Researcher: The target is the ribonuclease P protein component from a Bacillota bacterium, and the binder is an 85-residue minibinder.
Target sequence: MVKKENRLRRRNDFTRVYKKGKSYANKYLVVYVLPNGRAVDRFGFSVGKRVGKAVTRNRMRRRLREICRLHVGLLTPGYDIVVIPRNPALEVDYDTIKRALRHLFHKAGIFRNNQ
Starting binder sequence: MSEAEKRIDALLKLAEREGEFSYEIKRAMGKVAMDLLDKKGMSIEETEAIFKKVFSKFGWNAELAFTEDPNGKDITLIHPFPLNQ

Computed backbone of the complex, before any changes:
Amino acid sequence: MVKKENRLRRRNDFTRVYKKGKSYANKYLVVYVLPNGRAVDRFGFSVGKRVGKAVTRNRMRRRLREICRLHVGLLTPGYDIVVIPRNPALEVDYDTIKRALRHLFHKAGIFRNNQ
Amino acid sequence: MSEAEKRIDALLKLAEREGEFSYEIKRAMGKVAMDLLDKKGMSIEETEAIFKKVFSKFGWNAELAFTEDPNGKDITLIHPFPLNQ
């Protein structure tokens, strides 16, 4: 579970990220990244109804939350980050999603310098 | 060009004139995608192929990913990326 201080939860915050953030994509995921002016990163998860049924969407949200929770200390603070799974993500295991998300964190250049 | 392709083309020309893919343009493109999926019965793969075809003429790629606000209301955005990035 991502800690409350690291959660992006409000509709207006998601809209701001979509409007002003930079996006990065691979086969499995889309990630938006926006500087937030805070001392912490905040993670939002957007899993639209087309991705799957409610059980499948909730499983995907849990996977993405866990990966992000494990990266909180590894990423440069001060970003609002929205993660959006693409339909091929439904057919691969946790480790594949983890590598896919790390790939996009790298493309976005948000790993701390000592990484 | 099909009607959907003409709509996508018009939105891409608007993005060029504005110099950005505004949220409003991304939402309008999302509506085209939902019309293809829901009204025309297209698969996700077919719909994405239409977007990729038209976007490539402008030097862009498009990756179809479905979005939802945190309160469960449907939104859908098209996510543009520079071709060959």
Every structure and every verdict on binding here is computed from predicted complexes, not measured. The starting design is the first parent. Round 1 is E24Q + E68K, in helix 2 and strand 1. Is it true that this pair would leave binding to the target unaffected?

Modeller: No, predicted binding drops sharply, and the parent stays. In the parent, the binder's Glu68 forms a salt bridge with the target's Arg61, and its backbone hydrogen-bonds to Ser46. Glu24 only grazes Lys19. With both mutations the model no longer settles on a reliable placement, so there are no new contacts to read. A likely factor is Lys68, which brings positive charge towards an arginine.

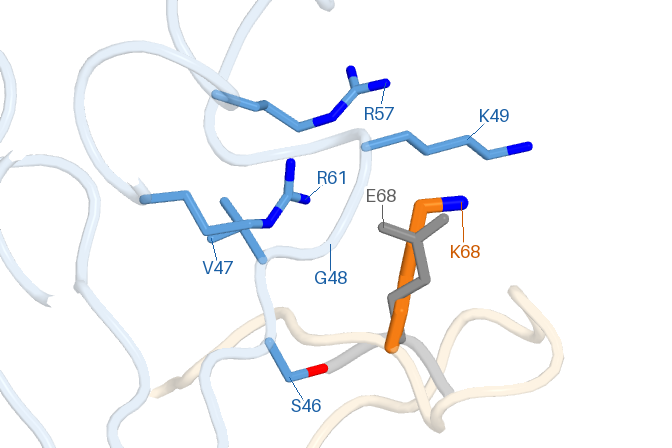
E68K near the target's Ser46, Val47, Gly48, Lys49, Arg57 and Arg61; old side chain gray, new one orange, target residues blue. Throughout, dashed lines are the polar contacts of just the one model drawn; a bond that most other predictions lack is treated as absent in the text.

Researcher: Round 2 is D38T + E63D, in helix 2 and strand 1. Would it be a step backward for this binder?

Modeller: Yes, binding is predicted to worsen, so the parent is unchanged. Asp63 keeps Glu63's packing and salt bridge with the target's Arg86. Thr38, however, only brushes Arg50, where Asp38 had a salt bridge. Losing that charge pair probably hurts, though the two mutations aren't separated.

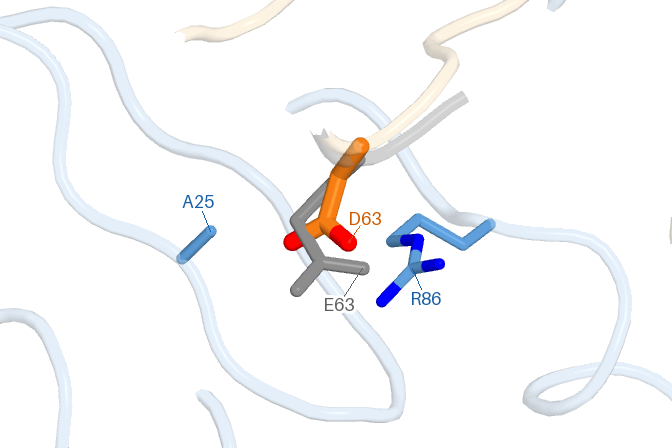
E63D beside the target's Ala25 and Arg86.

Researcher: Round 3 is E63Y + E68N, both in strand 1. For binding to the target, is this variant an upgrade or a downgrade?

Modeller: An upgrade, by prediction, and it becomes the parent. Glu63 packed on Arg86 and paired with its charge; Tyr63 gives up the salt bridge but packs across Ala25, Asn26, Lys27 and Arg86. Asn68 loses the salt bridge with Arg61, yet its side chain hydrogen-bonds to Ser46 and to the backbone of Val47. The broad aromatic ring may be what helps, but the round can't say which mutation earns the gain.

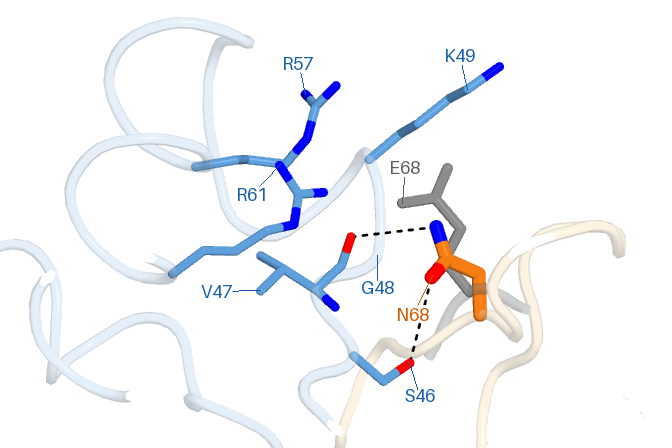
E68N with the target's Ser46, Val47, Gly48, Lys49, Arg57 and Arg61.

Researcher: Round 4 is Y23E + I75F, in helix 2 and strand 2. Could you check whether it gives the target a stronger partner than the parent?

Modeller: No, a much weaker one, according to the model; the parent stays. Tyr23 packs on the target's Tyr18 and Lys19, while Glu23 has only a glancing contact with Ser23. Phe75 does gain packing on Tyr18, where Ile75 had little. That gain evidently doesn't rescue the pair, perhaps because Tyr23's aromatic surface is gone.

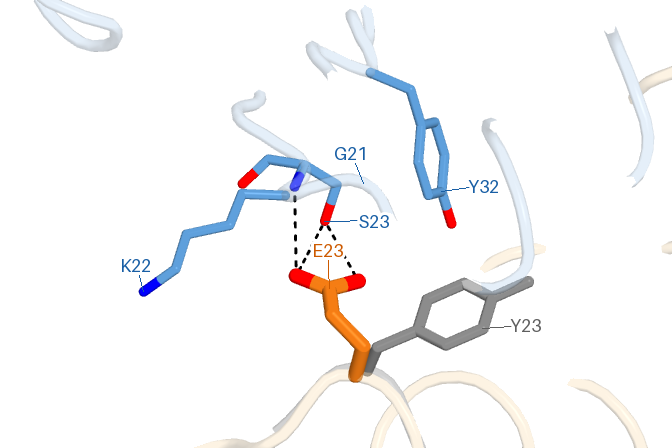
Y23E with the target's Gly21, Lys22, Ser23 and Tyr32, the old binder laid onto the new pose.

Researcher: Round 5 is K26R + E48F, in helices 2 and 3. Is it true that binding would be unaffected?

Modeller: No, it is predicted to drop, and the parent remains. Arg26 actually gains hydrogen bonds to Tyr32 and to the backbone of Tyr18, where Lys26 had only light contact. But Phe48 scarcely meets Arg86, with which Glu48 formed a salt bridge. The lost charge pair plausibly outweighs the new hydrogen bonds.

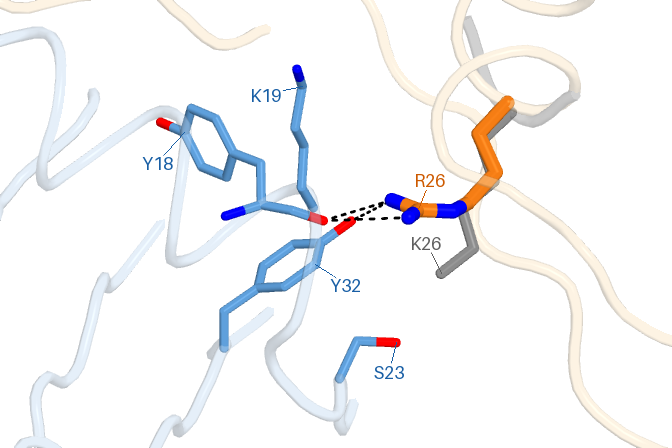
K26R near the target's Tyr18, Lys19, Ser23 and Tyr32.

Researcher: Round 6 is I44Q + L64H, in helix 3 and strand 1. Would that be a step backward?

Modeller: Yes, the predicted binding worsens, leaving the parent in place. The local contacts don't explain it. Gln44 gains packing and a hydrogen bond with Asn87, which Ile44 only skimmed, and residue 64 keeps its backbone hydrogen bond to Arg86. Elsewhere, Leu37 loses its packing on Arg50 and Tyr63 its packing on Lys27.

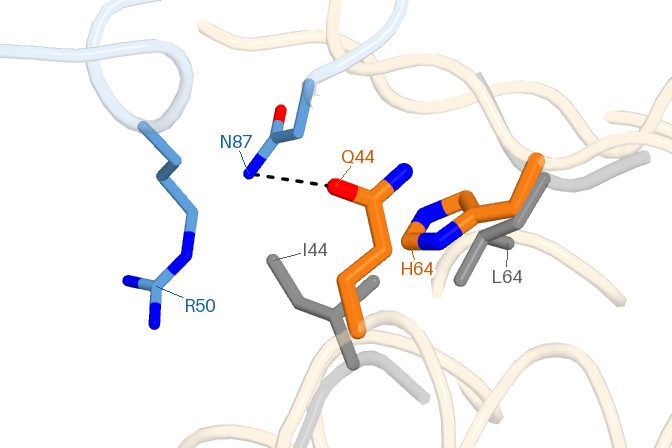
I44Q and L64H with the target's Arg50 and Asn87.

Researcher: Round 7 is M34W + L37I, both in helix 2. Upgrade or downgrade?

Modeller: A downgrade in the predictions; the parent holds. Trp34 packs on Arg50 just as Met34 did, so its extra size brings no new contact partner. Ile37 merely touches Arg50, where Leu37 packed firmly. That weaker contact may contribute, as may the loss of two of Asn68's hydrogen bonds, to Tyr18 and Ser46.

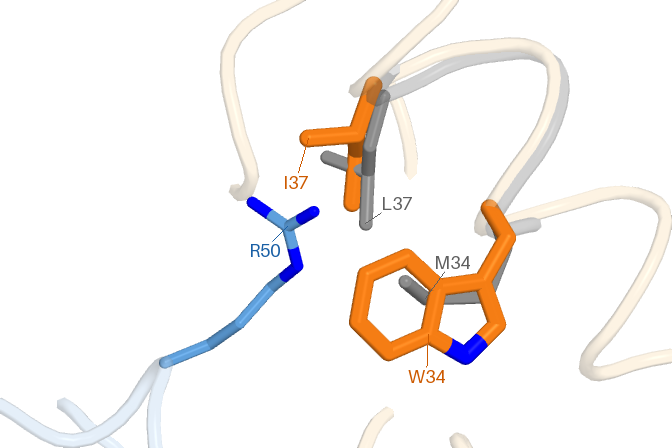
M34W and L37I around the target's Arg50.

Researcher: Round 8 is A65G + P70A, in strand 1 and the loop after it. Does it give the target a stronger partner than the parent?

Modeller: No, a weaker one is expected, so the parent carries on. Ala65 lightly touches Val30 and Ile84; Gly65 has no side chain to do so. Ala70 still packs on Arg9 and Phe14, but meets Arg10 instead of Arg11. The missing nonpolar contact at 65 may matter, although Thr67 and Leu64 also lose hydrogen bonds to Tyr18 and Arg86.

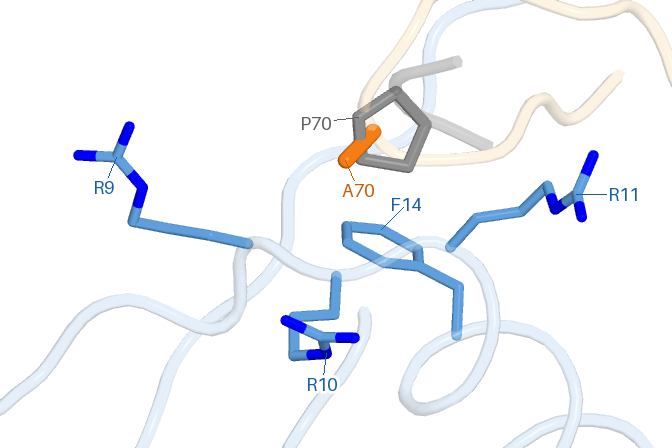
P70A among the target's Arg9, Arg10, Arg11 and Phe14.

Researcher: Round 9 is M34L + P70L, in helix 2 and the same loop. Would binding be unaffected?

Modeller: No, the model has it falling, and the parent stays. Both leucines keep good contact: Leu34 on Arg50, as Met34 had, and Leu70 on Arg10, Arg11 and Phe14, where Pro70 packed on Arg9, Arg11 and Phe14. The mutated sites therefore give no clear reason. Nearby, Leu37 loses its packing on Arg50.

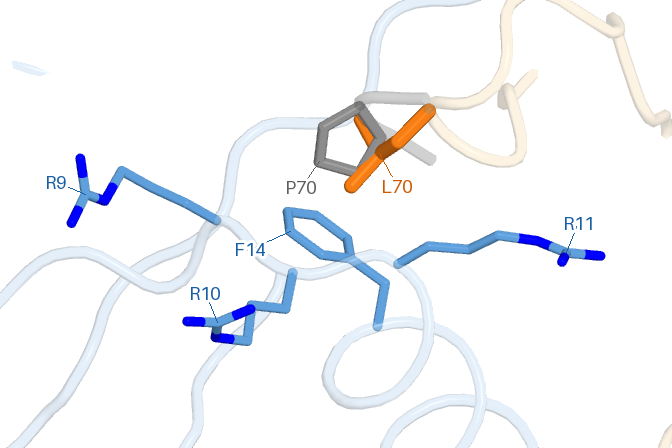
P70L among the target's Arg9, Arg10, Arg11 and Phe14.

Researcher: Round 10 is K26L + H79L, in helix 2 and strand 2. A step backward?

Modeller: Yes, binding is predicted to worsen; the parent is kept. His79 packs on Val30 and Tyr32 and hydrogen-bonds to Tyr32. Leu79 keeps the packing but can't make the hydrogen bond. Leu26 loses even Lys26's light contact with Ser23 and Tyr32. Swapping polar side chains for greasy ones beside Tyr32 is a plausible cause.

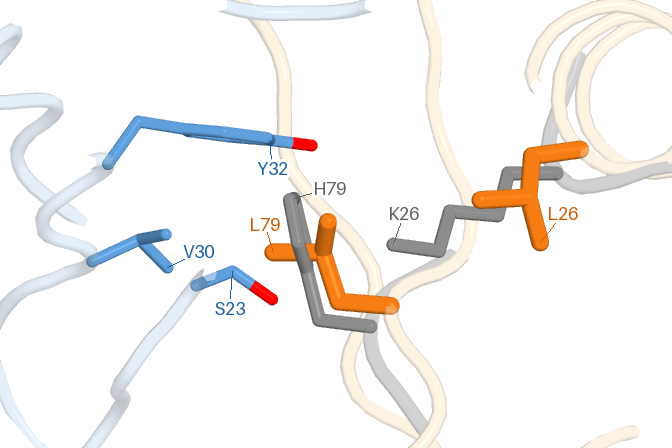
H79L and K26L near the target's Ser23, Val30 and Tyr32.

Researcher: Round 11 is N68E + I75R, in strands 1 and 2. The first returns residue 68 to its starting identity. Upgrade or downgrade?

Modeller: An upgrade, on the computed ranking, and the new parent. Glu68 regains the salt bridge with Arg61 and keeps the backbone hydrogen bond to Ser46, while Asn68's side-chain hydrogen bonds disappear. Arg75 has no steady contact, where Ile75 just touched Tyr18. The restored charge pair is the likelier source of the gain, but the mutations were not tested apart.

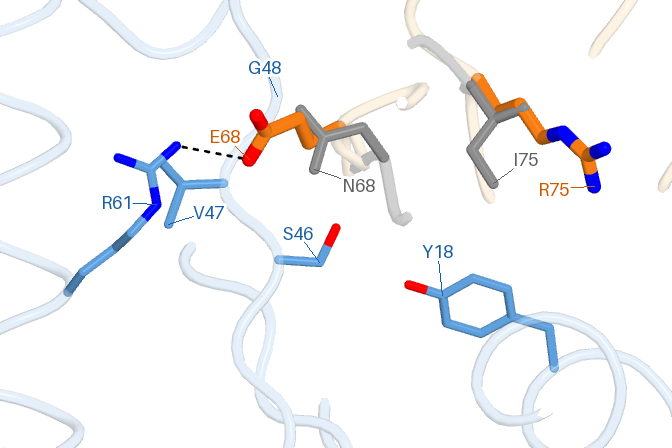
N68E and I75R with the target's Tyr18, Ser46, Val47, Gly48 and Arg61.

Researcher: Round 12 is Y23R + Y63S, in helix 2 and strand 1. Is the result a stronger partner than the new parent?

Modeller: No, a far weaker one by prediction, and the parent stays. Tyr23 packs on Tyr18 and Lys19, and Tyr63 on Ala25, Asn26 and Arg86. With both replaced, the predicted complex has no dependable arrangement, so the new contacts can't be read. Losing two aromatic side chains at once is a reasonable suspect.

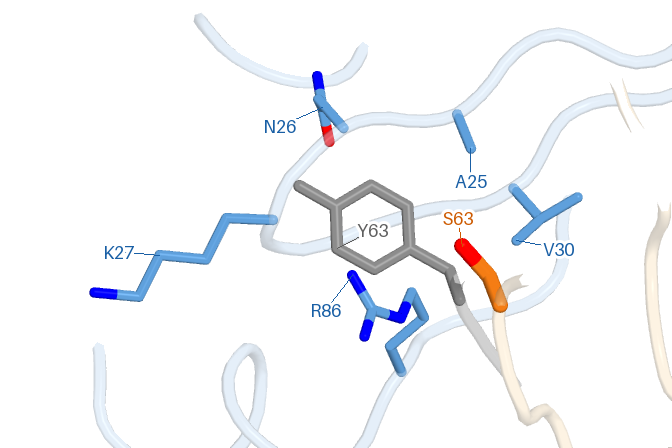
Y63S near the target's Ala25, Asn26, Lys27, Val30 and Arg86.

Researcher: Round 13 is Y63E + L64F, neighbours in strand 1. Would binding be unaffected?

Modeller: No, a large drop is predicted, and the parent is unchanged. Glu63 regains the starting design's salt bridge with Arg86 but loses Tyr63's packing on Ala25 and Asn26. Phe64 keeps the backbone hydrogen bond to Arg86. The charge pair apparently doesn't repay the lost aromatic surface, though L64F may share the blame.

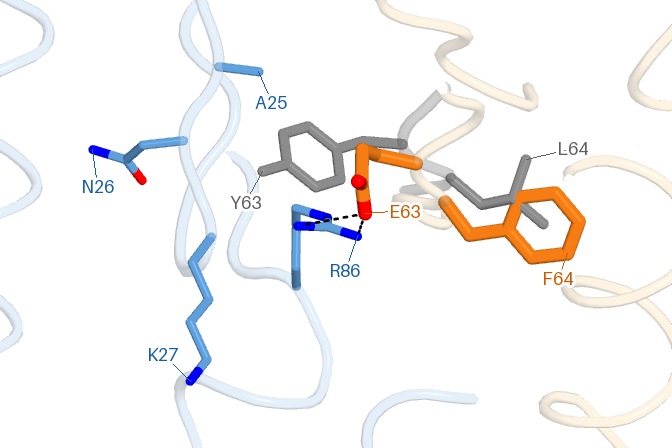
Y63E and L64F with the target's Ala25, Asn26, Lys27 and Arg86.

Researcher: Round 14 is E48Q + N71V, in helix 3 and the loop. A step backward?

Modeller: Yes, predicted binding worsens, so the parent remains. Gln48 has similar size to Glu48 but no charge, and the salt bridge with Arg86 becomes a faint contact. Residue 71 grazes Arg11 before and after. The missing charge is the likely problem, even though His79 gains packing and a hydrogen bond with Tyr32.

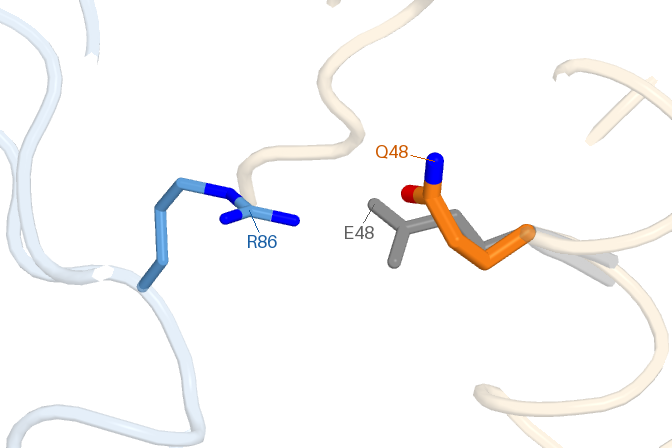
E48Q beside the target's Arg86.

Researcher: Round 15 is T67A + P70D, in strand 1 and the loop. Upgrade or downgrade?

Modeller: An upgrade, as modelled, and it becomes the parent. Asp70 still packs on Arg11, as Pro70 did, and adds a salt bridge with it. Ala67 only lightly touches Tyr18, on which Thr67 packed, but Arg75 now packs there. The new charge pair probably helps; how much T67A contributes is unknown.

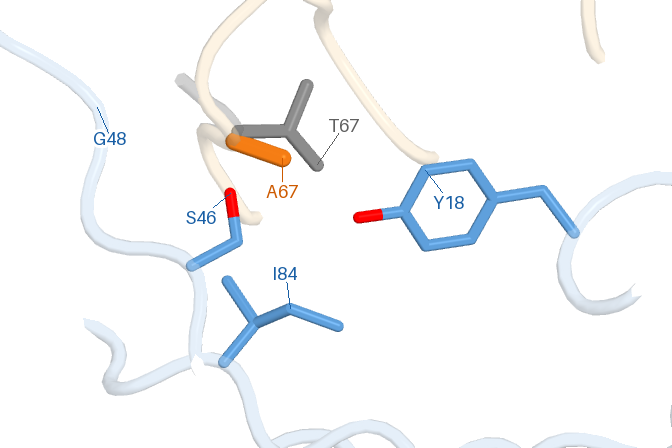
T67A near the target's Tyr18, Ser46, Gly48 and Ile84.

Researcher: Round 16 is L37K + Y63L, in helix 2 and strand 1. Is it a stronger partner than this parent?

Modeller: No, a weaker one is predicted; the parent stays. Lys37 still packs on Arg50, as Leu37 did, but sets positive charge against positive, a probable penalty. Leu63 keeps Tyr63's packing on Ala25, Asn26 and Arg86 but loses Lys27. Asp70's salt bridge with Arg11 also goes.

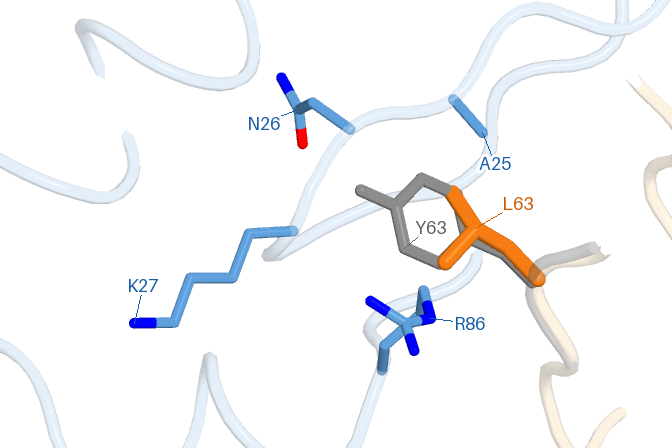
Y63L with the target's Ala25, Asn26, Lys27 and Arg86.

Researcher: Round 17 is Y63K + L64Y, in strand 1. Would binding be unaffected?

Modeller: No, it is predicted to drop steeply, and the parent stands. Lys63 packs only on Arg86, losing Ala25, Asn26 and Lys27, and the binder's whole pose shifts. Tyr64 keeps the backbone hydrogen bond to Arg86. Like charges at 63 and Arg86 may be part of the cause.

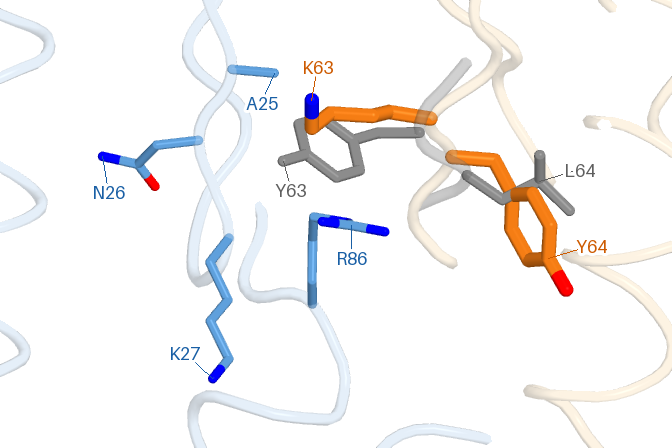
Y63K and L64Y with the target's Ala25, Asn26, Lys27 and Arg86.

Researcher: That was the last round. Which design is best overall?

Modeller: The round 15 design, predicted to bind far better than the start. It differs by E63Y, T67A, P70D and I75R; residue 68 is glutamate again.
Final binder sequence: MSEAEKRIDALLKLAEREGEFSYEIKRAMGKVAMDLLDKKGMSIEETEAIFKKVFSKFGWNAYLAFAEDDNGKDRTLIHPFPLNQ

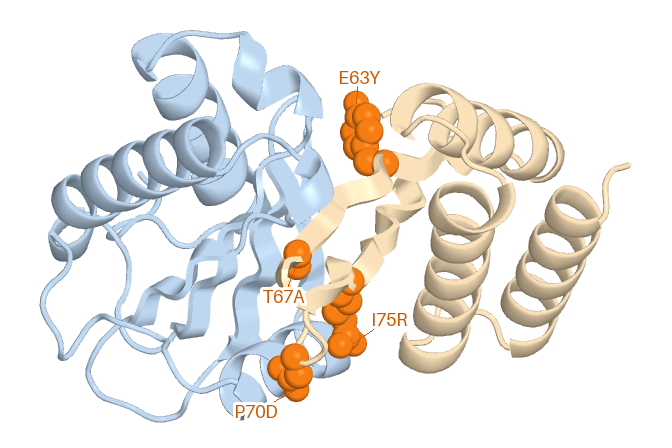
The whole final complex, target pale blue and binder pale orange, with side chains that differ from the start as orange spheres.

Researcher: So what does this target want from a binder?

Modeller: The predictions favor acidic side chains facing its arginines: Asp38 to Arg50, Glu48 to Arg86, Glu68 to Arg61 and Asp70 to Arg11. Neutral replacements at 38 and 48 did worse, as did lysine at 68, always alongside a second mutation.

They also favor tyrosine at 23, over Tyr18 and Lys19, and at 63, across Ala25 to Lys27 and Arg86. At 63, serine, leucine, lysine and a return to glutamate all ranked lower, so a salt bridge alone seems a poor substitute there.

Leucine suits 37, against Arg50, and 64, whose backbone bonds to Arg86; every replacement tried at either did worse. Keep small, nonpolar Ala65 by Val30, and a polar histidine at 79, near Ser23 to Ala25.

Avoid adding positive charge opposite the arginines, or trading away tyrosine or acid contacts for a few new hydrogen bonds. Arginine is tolerated at 75, where it ends up packing on Tyr18. Since every round paired two mutations, each of these lessons is a lean, not a proof.